# Side-chain choices in a minibinder against ribosomal protein bL9

Target, large ribosomal subunit protein bL9 from Alphaproteobacteria: MANIELILLQRVEKLGQMGELVKVKPGYARNFLLPQAKAVRATKVNKERFERERVQLEAQNLKRREEAERIAERVDGLAVTLIRQASEASALYGSVSSRDIAEAATAAGLGIERNQVLLVHPIKTLGISNVRVELHPEVHIQIKVNVARSQEEAEKQARGEAIAREEDEQLDIGPLFGQEEEEPAA

Starting binder, 65 residues: GKEAKLEALDQIAMSAAFSLAKFLEDVGAKGNASEEEIRQAKEGLESHARKVRLWDRIREAIEAQ

Modelled complex:
């Protein structure tokens, strides 16, 4: 059974990336890739047309990566605050989703879409979480998402994190204050 | 000729597939597609699947000449 050569129009898991030439069984091409516009036949004309557009897409992608790197340098570590109601056990009555975080980040000056927020599970508790944001496939940042009952509580939570960081720094000065708390790893 | 007909068919199929693929990628990249955009994507996929089947039949007919 002869395979059919196709040009992928998008990434297809376990098969290849956009623009890649692939050889597949005729049934897979006719019943899946071609009808769903995931690929086209790799004829001479189609190869030539795709190569012209590929160069433009690659140049555009590099420009976008450079823009994302500039943004990342400016905003890595950005903190956003979300006000939510919670139980006495600090459990939210609802949750914080990627959309909520994207809206808060955009309001804080980082214009991002919810699909750029890499949140595996919605946030269901009060507190500060580090959330990964994709500015470009090769450029990621971390932002702090501070979920609190009020702006006053959000400020307390932020101070509590800073105090914990200072305590860690004081422990790190063990050589200055003595060696009884610090033992060499052996 | 036969070769010219096949080439024209492939170009038509490429244009249609490329346009639909760009639209679907655009809708998917938003992450918040409207109900209208989802409906348009679904209708576009169904129409494209019918066209692909038709183009396959036309290709077979040309090749059988």
């Amino acid at each position: 059974m002869a395979n059919i050569e196709l040009i992928l129009l998008q990434r297809v898991e376990k098969l290849g990336q956009m623009g890649e030439l692939v050889k597949v069984k005729p049934g897979y091409a006719r019943n899946f890739l071609l009808p769903q516009a995931k690929a086209v036949r790799a004829t001479k004309v189609n190869k030539e047309r795709f190569e012209r557009e590929r160069v433009q897409l690659e140049a555009q992608n590099l420009k976008r990566r450079e823009e994302a790197e500039r943004i990342a340098e400016r905003v890595d570590g950005l903190a956003v605050t979300l006000i939510r109601q919670a139980s006495e056990a600090s459990a939210l009555y609802g949750s914080v989703s990627s959309r909520d975080i994207a809206e808060a980040a955009t309001a804080a000056g980082l214009g991002i879409e919810r699909n750029q927020v890499l949140l595996v599970h919605p946030i269901k508790t009060l507190g500060i979480s580090n959330v990964r944001v994709e500015l470009h496939p090769e450029v990621h940042i971390q932002i702090k998402v501070n979920v609190a009952r009020s702006q006053e509580e959000a400020e307390k939570q932020a101070r509590g994190e800073a105090i914990a960081r200072e305590e860690d720094e004081q422990l790190d000065i063990g050589p200055l204050f003595g060696q009884e708390e610090e033992e060499p790893a052996a | 000729g036969k070769e010219a007909k096949l080439e024209a068919l492939d170009q038509i199929a490429m244009s249609a597939a490329f346009s639909l693929a760009k639209f679907l990628e655009d809708v998917g990249a938003k992450g918040n597609a409207s109900e209208e955009e989802i409906r348009q994507a679904k209708e576009g996929l169904e129409s494209h699947a019918r066209k692909v089947r038709l183009w396959d039949r036309i290709r077979e007919a040309i090749e059988a000449q």

The binder faced the target with two helices joined by a loop. Helix 1 lay against a mixed surface that included the target's nonpolar L9, A37, V40, V45 and F50 and its charged R49 and E53. Helix 2 covered target residues L34 to A37 and reached target R41. All structures and binding outcomes here were computed, and none came from measurement.

Each round compared a variant with the baseline, the best design up to that point. Mutations were always in the binder and were carried forward only when the variant outranked the baseline.

## The surface around target L9 and A37, and its margins

In round 1, introducing A21L and H48F was predicted to impair binding severely. Binder A21 had rested against target L9, while binder H48 had hydrogen-bonded to the backbone of target L34 and packed against target P35 and A37. The variant could not be placed reliably on the target. Phenylalanine cannot make histidine's hydrogen bond, and leucine needs more room than alanine, so either mutation could have been responsible.

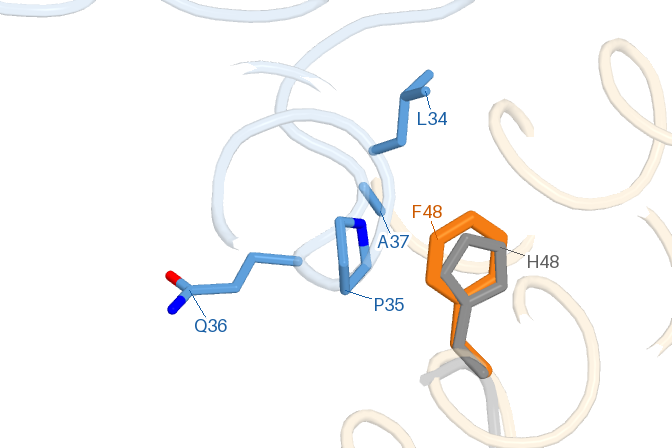
H48F, overlaid on the earlier design's pose, is shown by target L34, P35, Q36 and A37, with the old side chain gray, the new one orange and the target blue. Throughout, dashed lines are the polar contacts of just the one model drawn; the text follows the consensus of the predictions, so the two can differ.

In round 2, the binder carried E25Q in helix 1, and its modelled association was strongly favored over the baseline. The glutamate had made no persistent contact, whereas the glutamine lay against target R64. Binder K22 also reached that arginine, and binder A29 and G31 formed main-chain hydrogen bonds with target L135 and G111, respectively. Charge attraction did not explain the result, since glutamate would ordinarily suit an arginine. Perhaps the neutral amide was easier to bury, letting the helix end and loop settle onto the target. E25Q entered the baseline.

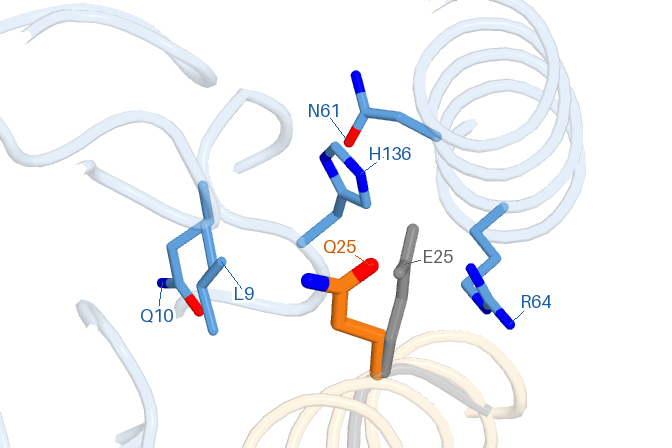
E25Q is shown near target Q10, N61, R64 and H136, with the old binder overlaid on the new pose.

Round 3 set the V27Q and L45Y variant against this baseline, and its predicted binding was far inferior. Binder V27 had grazed target G111, but glutamine found no lasting partner. On helix 2, tyrosine met target Q36 as leucine had. Binder K22 exchanged target R64 for a salt bridge with target E53, while binder A29 and A33 lost their contacts with target L135 and G111. The loop region had apparently loosened, though neither mutation could be blamed alone.

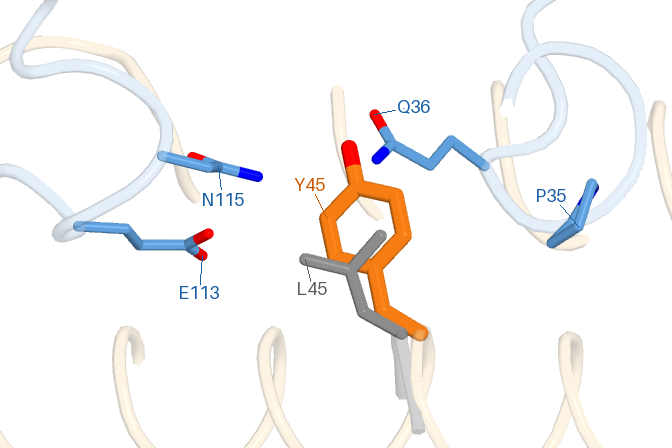
L45Y is shown with target P35, Q36, E113 and N115.

Round 4 combined A17L and D26E, both in helix 1, and computed affinity declined sharply. Binder A17 had sat just within reach of target L9, A37 and V40, and binder D26 had formed a salt bridge with target R64 close to target E67. No dependable bound arrangement emerged. Leucine may have overfilled a tight space, or the longer glutamate may have carried its charge to a less suitable spot.

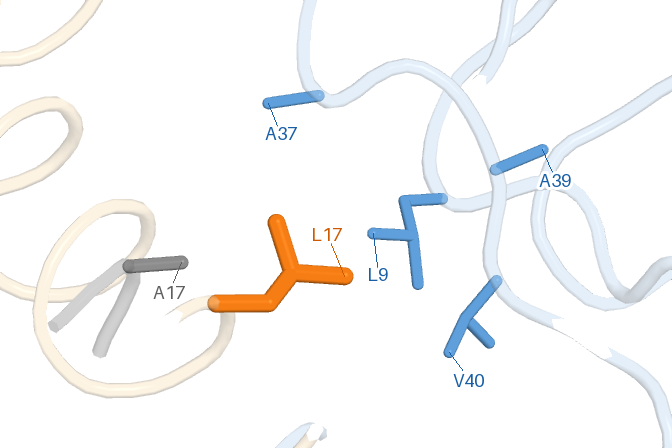
A17L is shown with target L9, A37, A39 and V40.

## Along helix 1

The E7R and L24K mutations of round 5 were predicted to hurt binding. Arginine kept the contact with target V45. Binder L24 had only brushed target Q36, whereas lysine hydrogen-bonded to that residue's backbone and to target Q10. Elsewhere, binder I38 lost its packing against target G111. Charged groups pay a price for shedding water, which the new bonds may not have repaid, but the contacts did not establish the cause.

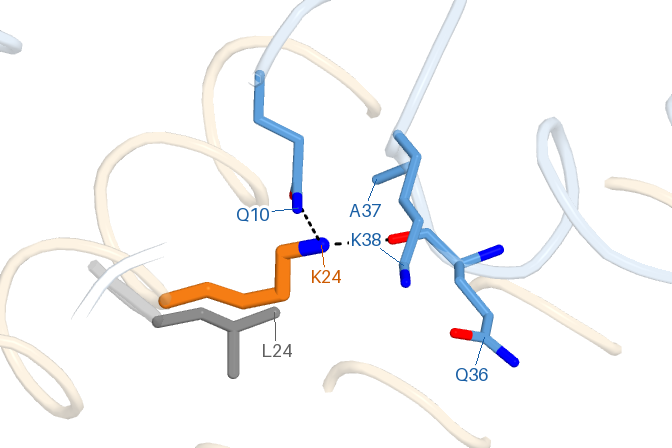
L24K is shown with target Q10, Q36, A37 and K38.

In round 6, M14L and K42H were expected to leave binding essentially unchanged. Leucine retained methionine's contacts with target V40, N46 and R49 but missed target F50, which binder F18 now touched. On helix 2, histidine replaced a lysine that had sat near the like-charged target R99, and it hydrogen-bonded to target R114. Binder E46 also formed a salt bridge with target R114. These additions brought no net advantage, and neither mutation was kept.

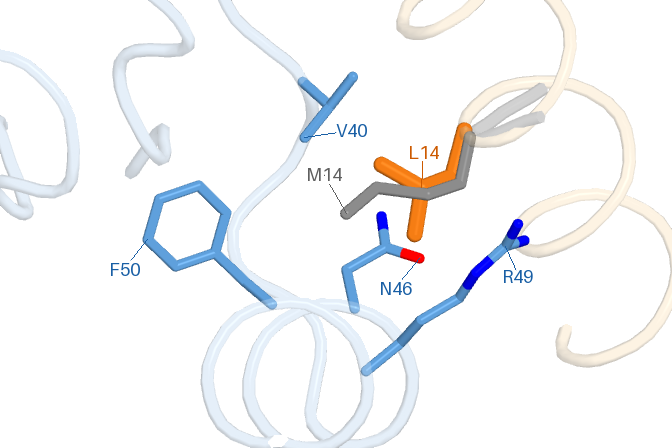
M14L is shown with target V40, N46, R49 and F50.

When introduced in round 7, A17T and K30Y had no appreciable effect on predicted binding. Threonine made fuller contact with target A37 and V40 than alanine had. Tyrosine lay against target L135, whereas lysine had only skimmed target I71. However, binder A29 lost its main-chain bond to target L135, and binder A33 left target G111. The gains and losses may have cancelled, and the baseline stood.

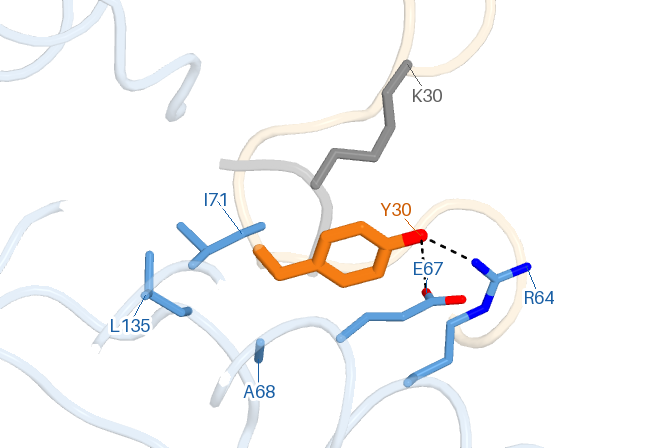
K30Y is shown with target R64, E67, A68, I71 and L135.

For the binder carrying K22N in round 8, modelled association was favored over the baseline. Lysine had packed against target R64, bringing positive charges together. Asparagine preserved the packing and added a hydrogen bond to the arginine, while binder Q11 gained a hydrogen bond to target R49. Replacing a repelling charge with a neutral acceptor was the likely benefit. K22N joined E25Q in the baseline.

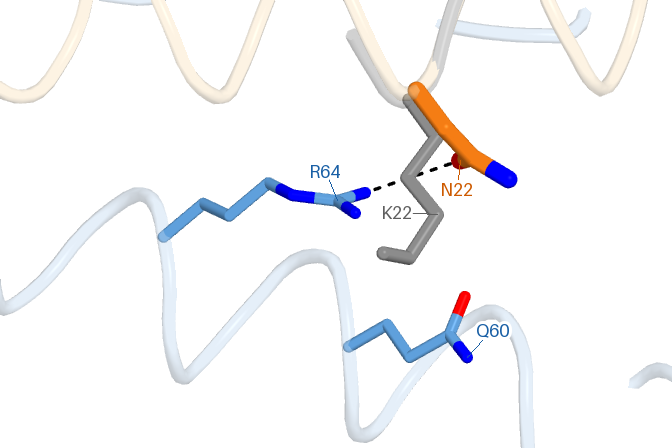
K22N is shown with target Q60 and R64.

## The loop and its flanking helices

In round 9, the K30D and V52F variant was compared with the new baseline, and its computed binding was markedly inferior. Aspartate, like lysine, made only glancing contact with target I71. On helix 2, valine had touched target L34, and phenylalanine extended to target R30 and P35 as well. Although helix 1 gained some packing, binder D10 and N22 lost their hydrogen bonds to target T43 and R64. The ring may have shifted the binder, but an effect of the charge reversal could not be excluded.

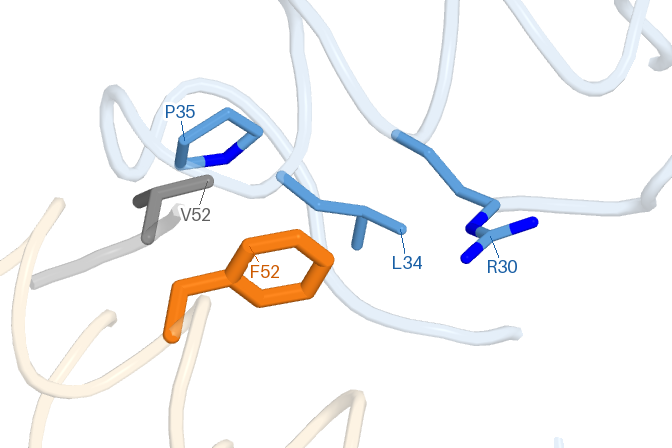
V52F is shown with target R30, L34 and P35.

Round 10 tested G31Y alone, and predicted affinity fell steeply. This loop glycine had hydrogen-bonded to target G111, backbone to backbone, and the variant had no well-defined position on the target. Glycine permits close approach and backbone angles that other residues adopt poorly, so tyrosine probably either obstructed the contact or distorted the turn.

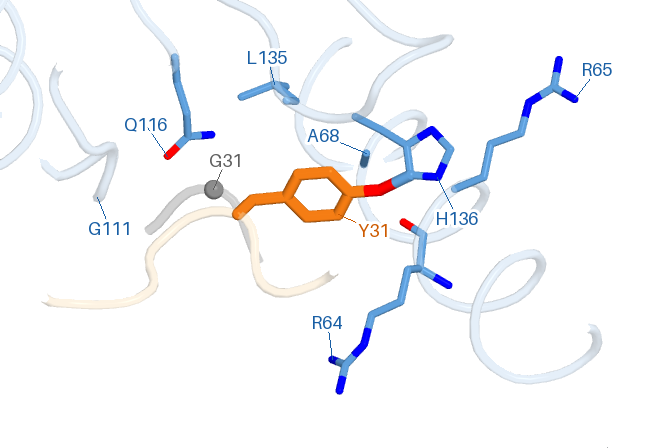
G31Y is shown with target R64, A68, G111, Q116 and L135.

In round 11, introducing N32L and L45W greatly impaired modelled binding. Binder N32 in the loop had lightly touched target G111, and binder L45 had rested on target Q36. Again the complex was too uncertain to interpret. Both variants with an aromatic residue at binder position 45 had now fared badly, suggesting limited room, although each also carried a mutation in or near the loop.

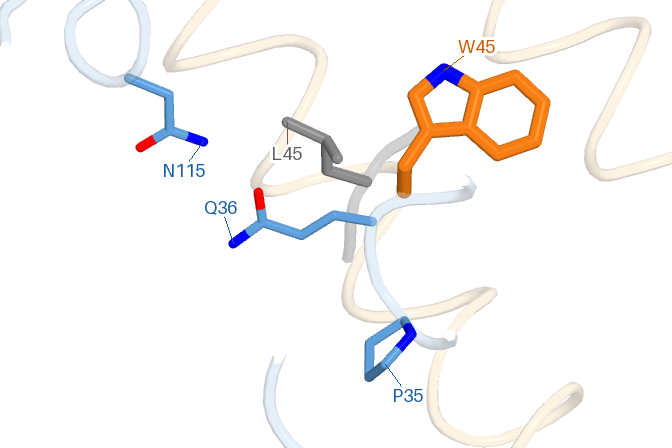
L45W, overlaid on the earlier design's pose, is shown with target P35, Q36 and N115.

## The helix 1 face from target V45 to Q10

With E7M in round 12, predicted association was on par with the baseline. Methionine lay against target V45 just as glutamate had, and binder Q11 lost its hydrogen bond to target R49. Acidic, basic and nonpolar side chains had now all made the valine contact, which suggested that it was undemanding. E7M was not retained.

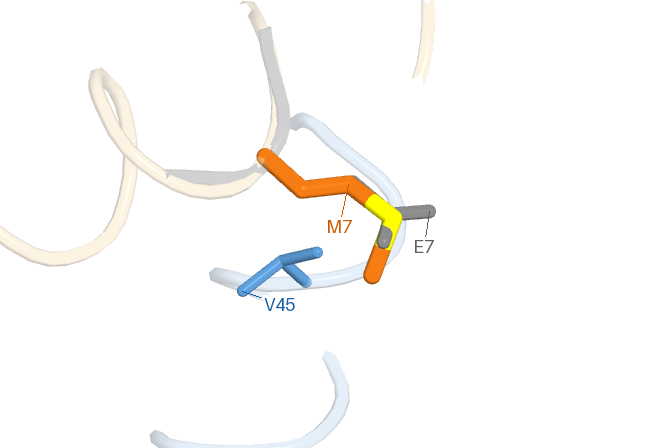
E7M is shown with target V45.

Round 13 set F18L and A21N against the baseline, and predicted binding was superior. Leucine kept phenylalanine's contacts with target L9 and L57 but gave up target R49. Where alanine had hardly reached target A37, asparagine hydrogen-bonded to its backbone and to target Q10, and also packed against target L9. Binder Q25 gained a hydrogen bond to target H136. An amide can both donate and accept hydrogen bonds, which plausibly suited this site better than the leucine of round 1, although A21N was never tested alone. Both mutations entered the baseline.

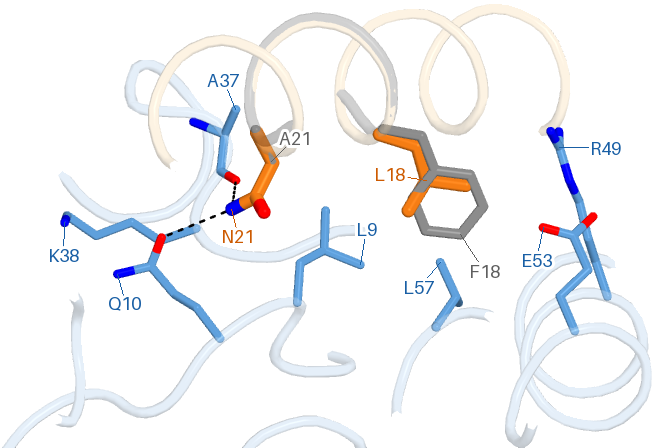
F18L and A21N are shown with target L9, Q10, A37, R49 and L57.

## Charged patches at target R41, E113 and R64

In round 14, R59W caused a large drop in computed affinity. Binder R59, late in helix 2, had packed against target R41 despite their like charges, and with tryptophan no credible binding mode was found. Removing an apparent repulsion was therefore not enough. The arginine may have supplied useful packing or helped position binder D56, the salt-bridge partner of target R41, or tryptophan may simply have been too bulky.

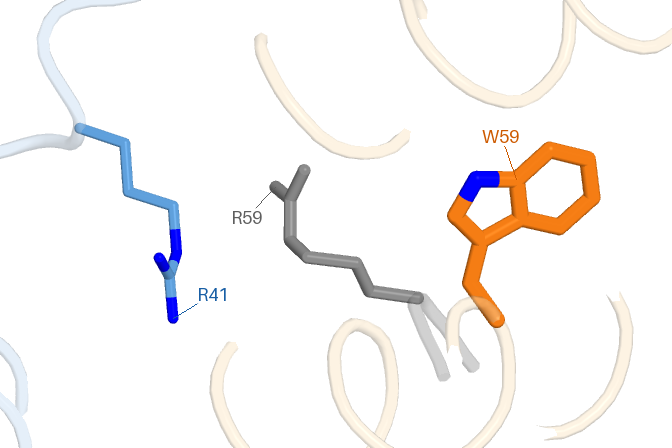
R59W, overlaid on the earlier design's pose, is shown with target R41.

The I38R and K42R mutations of round 15, early in helix 2, were predicted to help binding. Binder R38 kept isoleucine's contacts with target I112 and E113 and touched target T106 in place of G111. Binder K42 had scarcely reached target E113, whereas arginine packed against it and formed a salt bridge. The greater reach of arginine toward this carboxylate was a reasonable explanation, though the gain belonged to the pair. Both were carried forward.

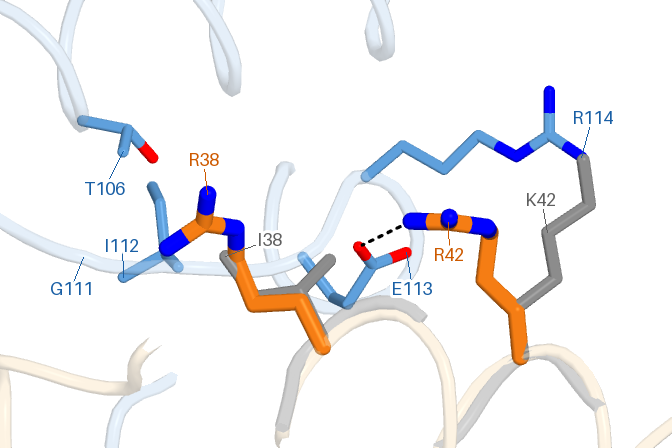
I38R and K42R are shown with target T106, G111, I112, E113 and R114.

In round 16, D26Y and R38L were expected to leave binding about the same. Tyrosine replaced the salt bridge to target R64 with packing, and leucine covered target T106, I112 and E113 as arginine had, adding target G111. Binder N22 and A29 lost their packing against target R64, and binder A33 lost its main-chain bond to target G111. Neither charge appeared indispensable, although the mutations might have offset each other. The baseline was retained.

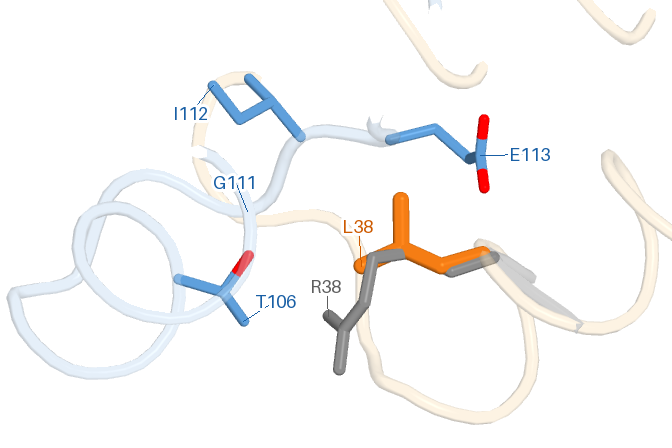
R38L is shown with target T106, G111, I112 and E113.

## The whole interface

The best design was that of round 15, which carried F18L, A21N, K22N, E25Q, I38R and K42R. Its predicted binding was far better than that of the starting binder, and its interface was modelled with confidence.

Final binder: GKEAKLEALDQIAMSAALSLNNFLQDVGAKGNASEEERRQAREGLESHARKVRLWDRIREAIEAQ

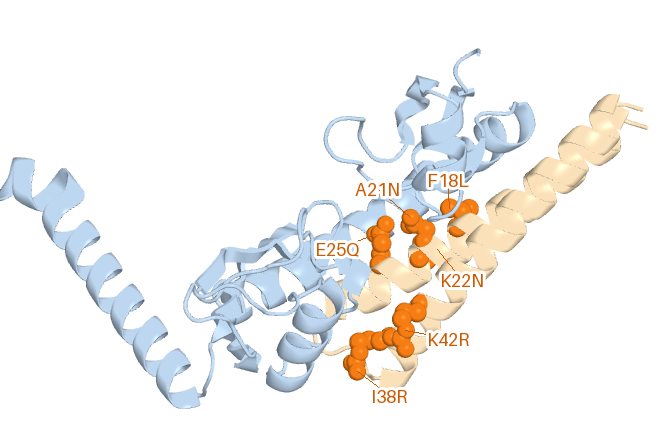
The final complex is shown with the target pale blue, the binder pale orange and the side chains that differ from the start as orange spheres.

On helix 1, the predictions favored nonpolar side chains at binder positions 14, 18 and 20, covering target V40, F50, L9, L57 and A37, with binder D10 and S15 hydrogen-bonding to target T43 and R49. Further along, they favored neutral amides: binder N21 for target Q10 and the A37 backbone, binder N22 for target R64, and binder Q25 for target H136. Single mutations supported the last two directly. Around the loop, the main chain of binder A29, G31 and A33 held target L135 and G111, with glycine preferred at position 31.

On helix 2, the favored arrangement placed arginine or leucine at binder position 38 against target I112, and arginine at position 42 opposite target E113. It retained binder L45, H48 and V52 over target L34 to A37, and binder D56 and R59 beside target R41.

The predictions argued most directly against glutamate at binder position 25, lysine at 22, tyrosine at 31 and tryptophan at 59. Aromatic replacements at 45, 48 and 52, leucine at 17 or 21, and lysine at 24 were also suspect, though seen only in paired mutations. Overall, the predictions favored matching the target's polar groups and preserving close backbone contact over adding bulk.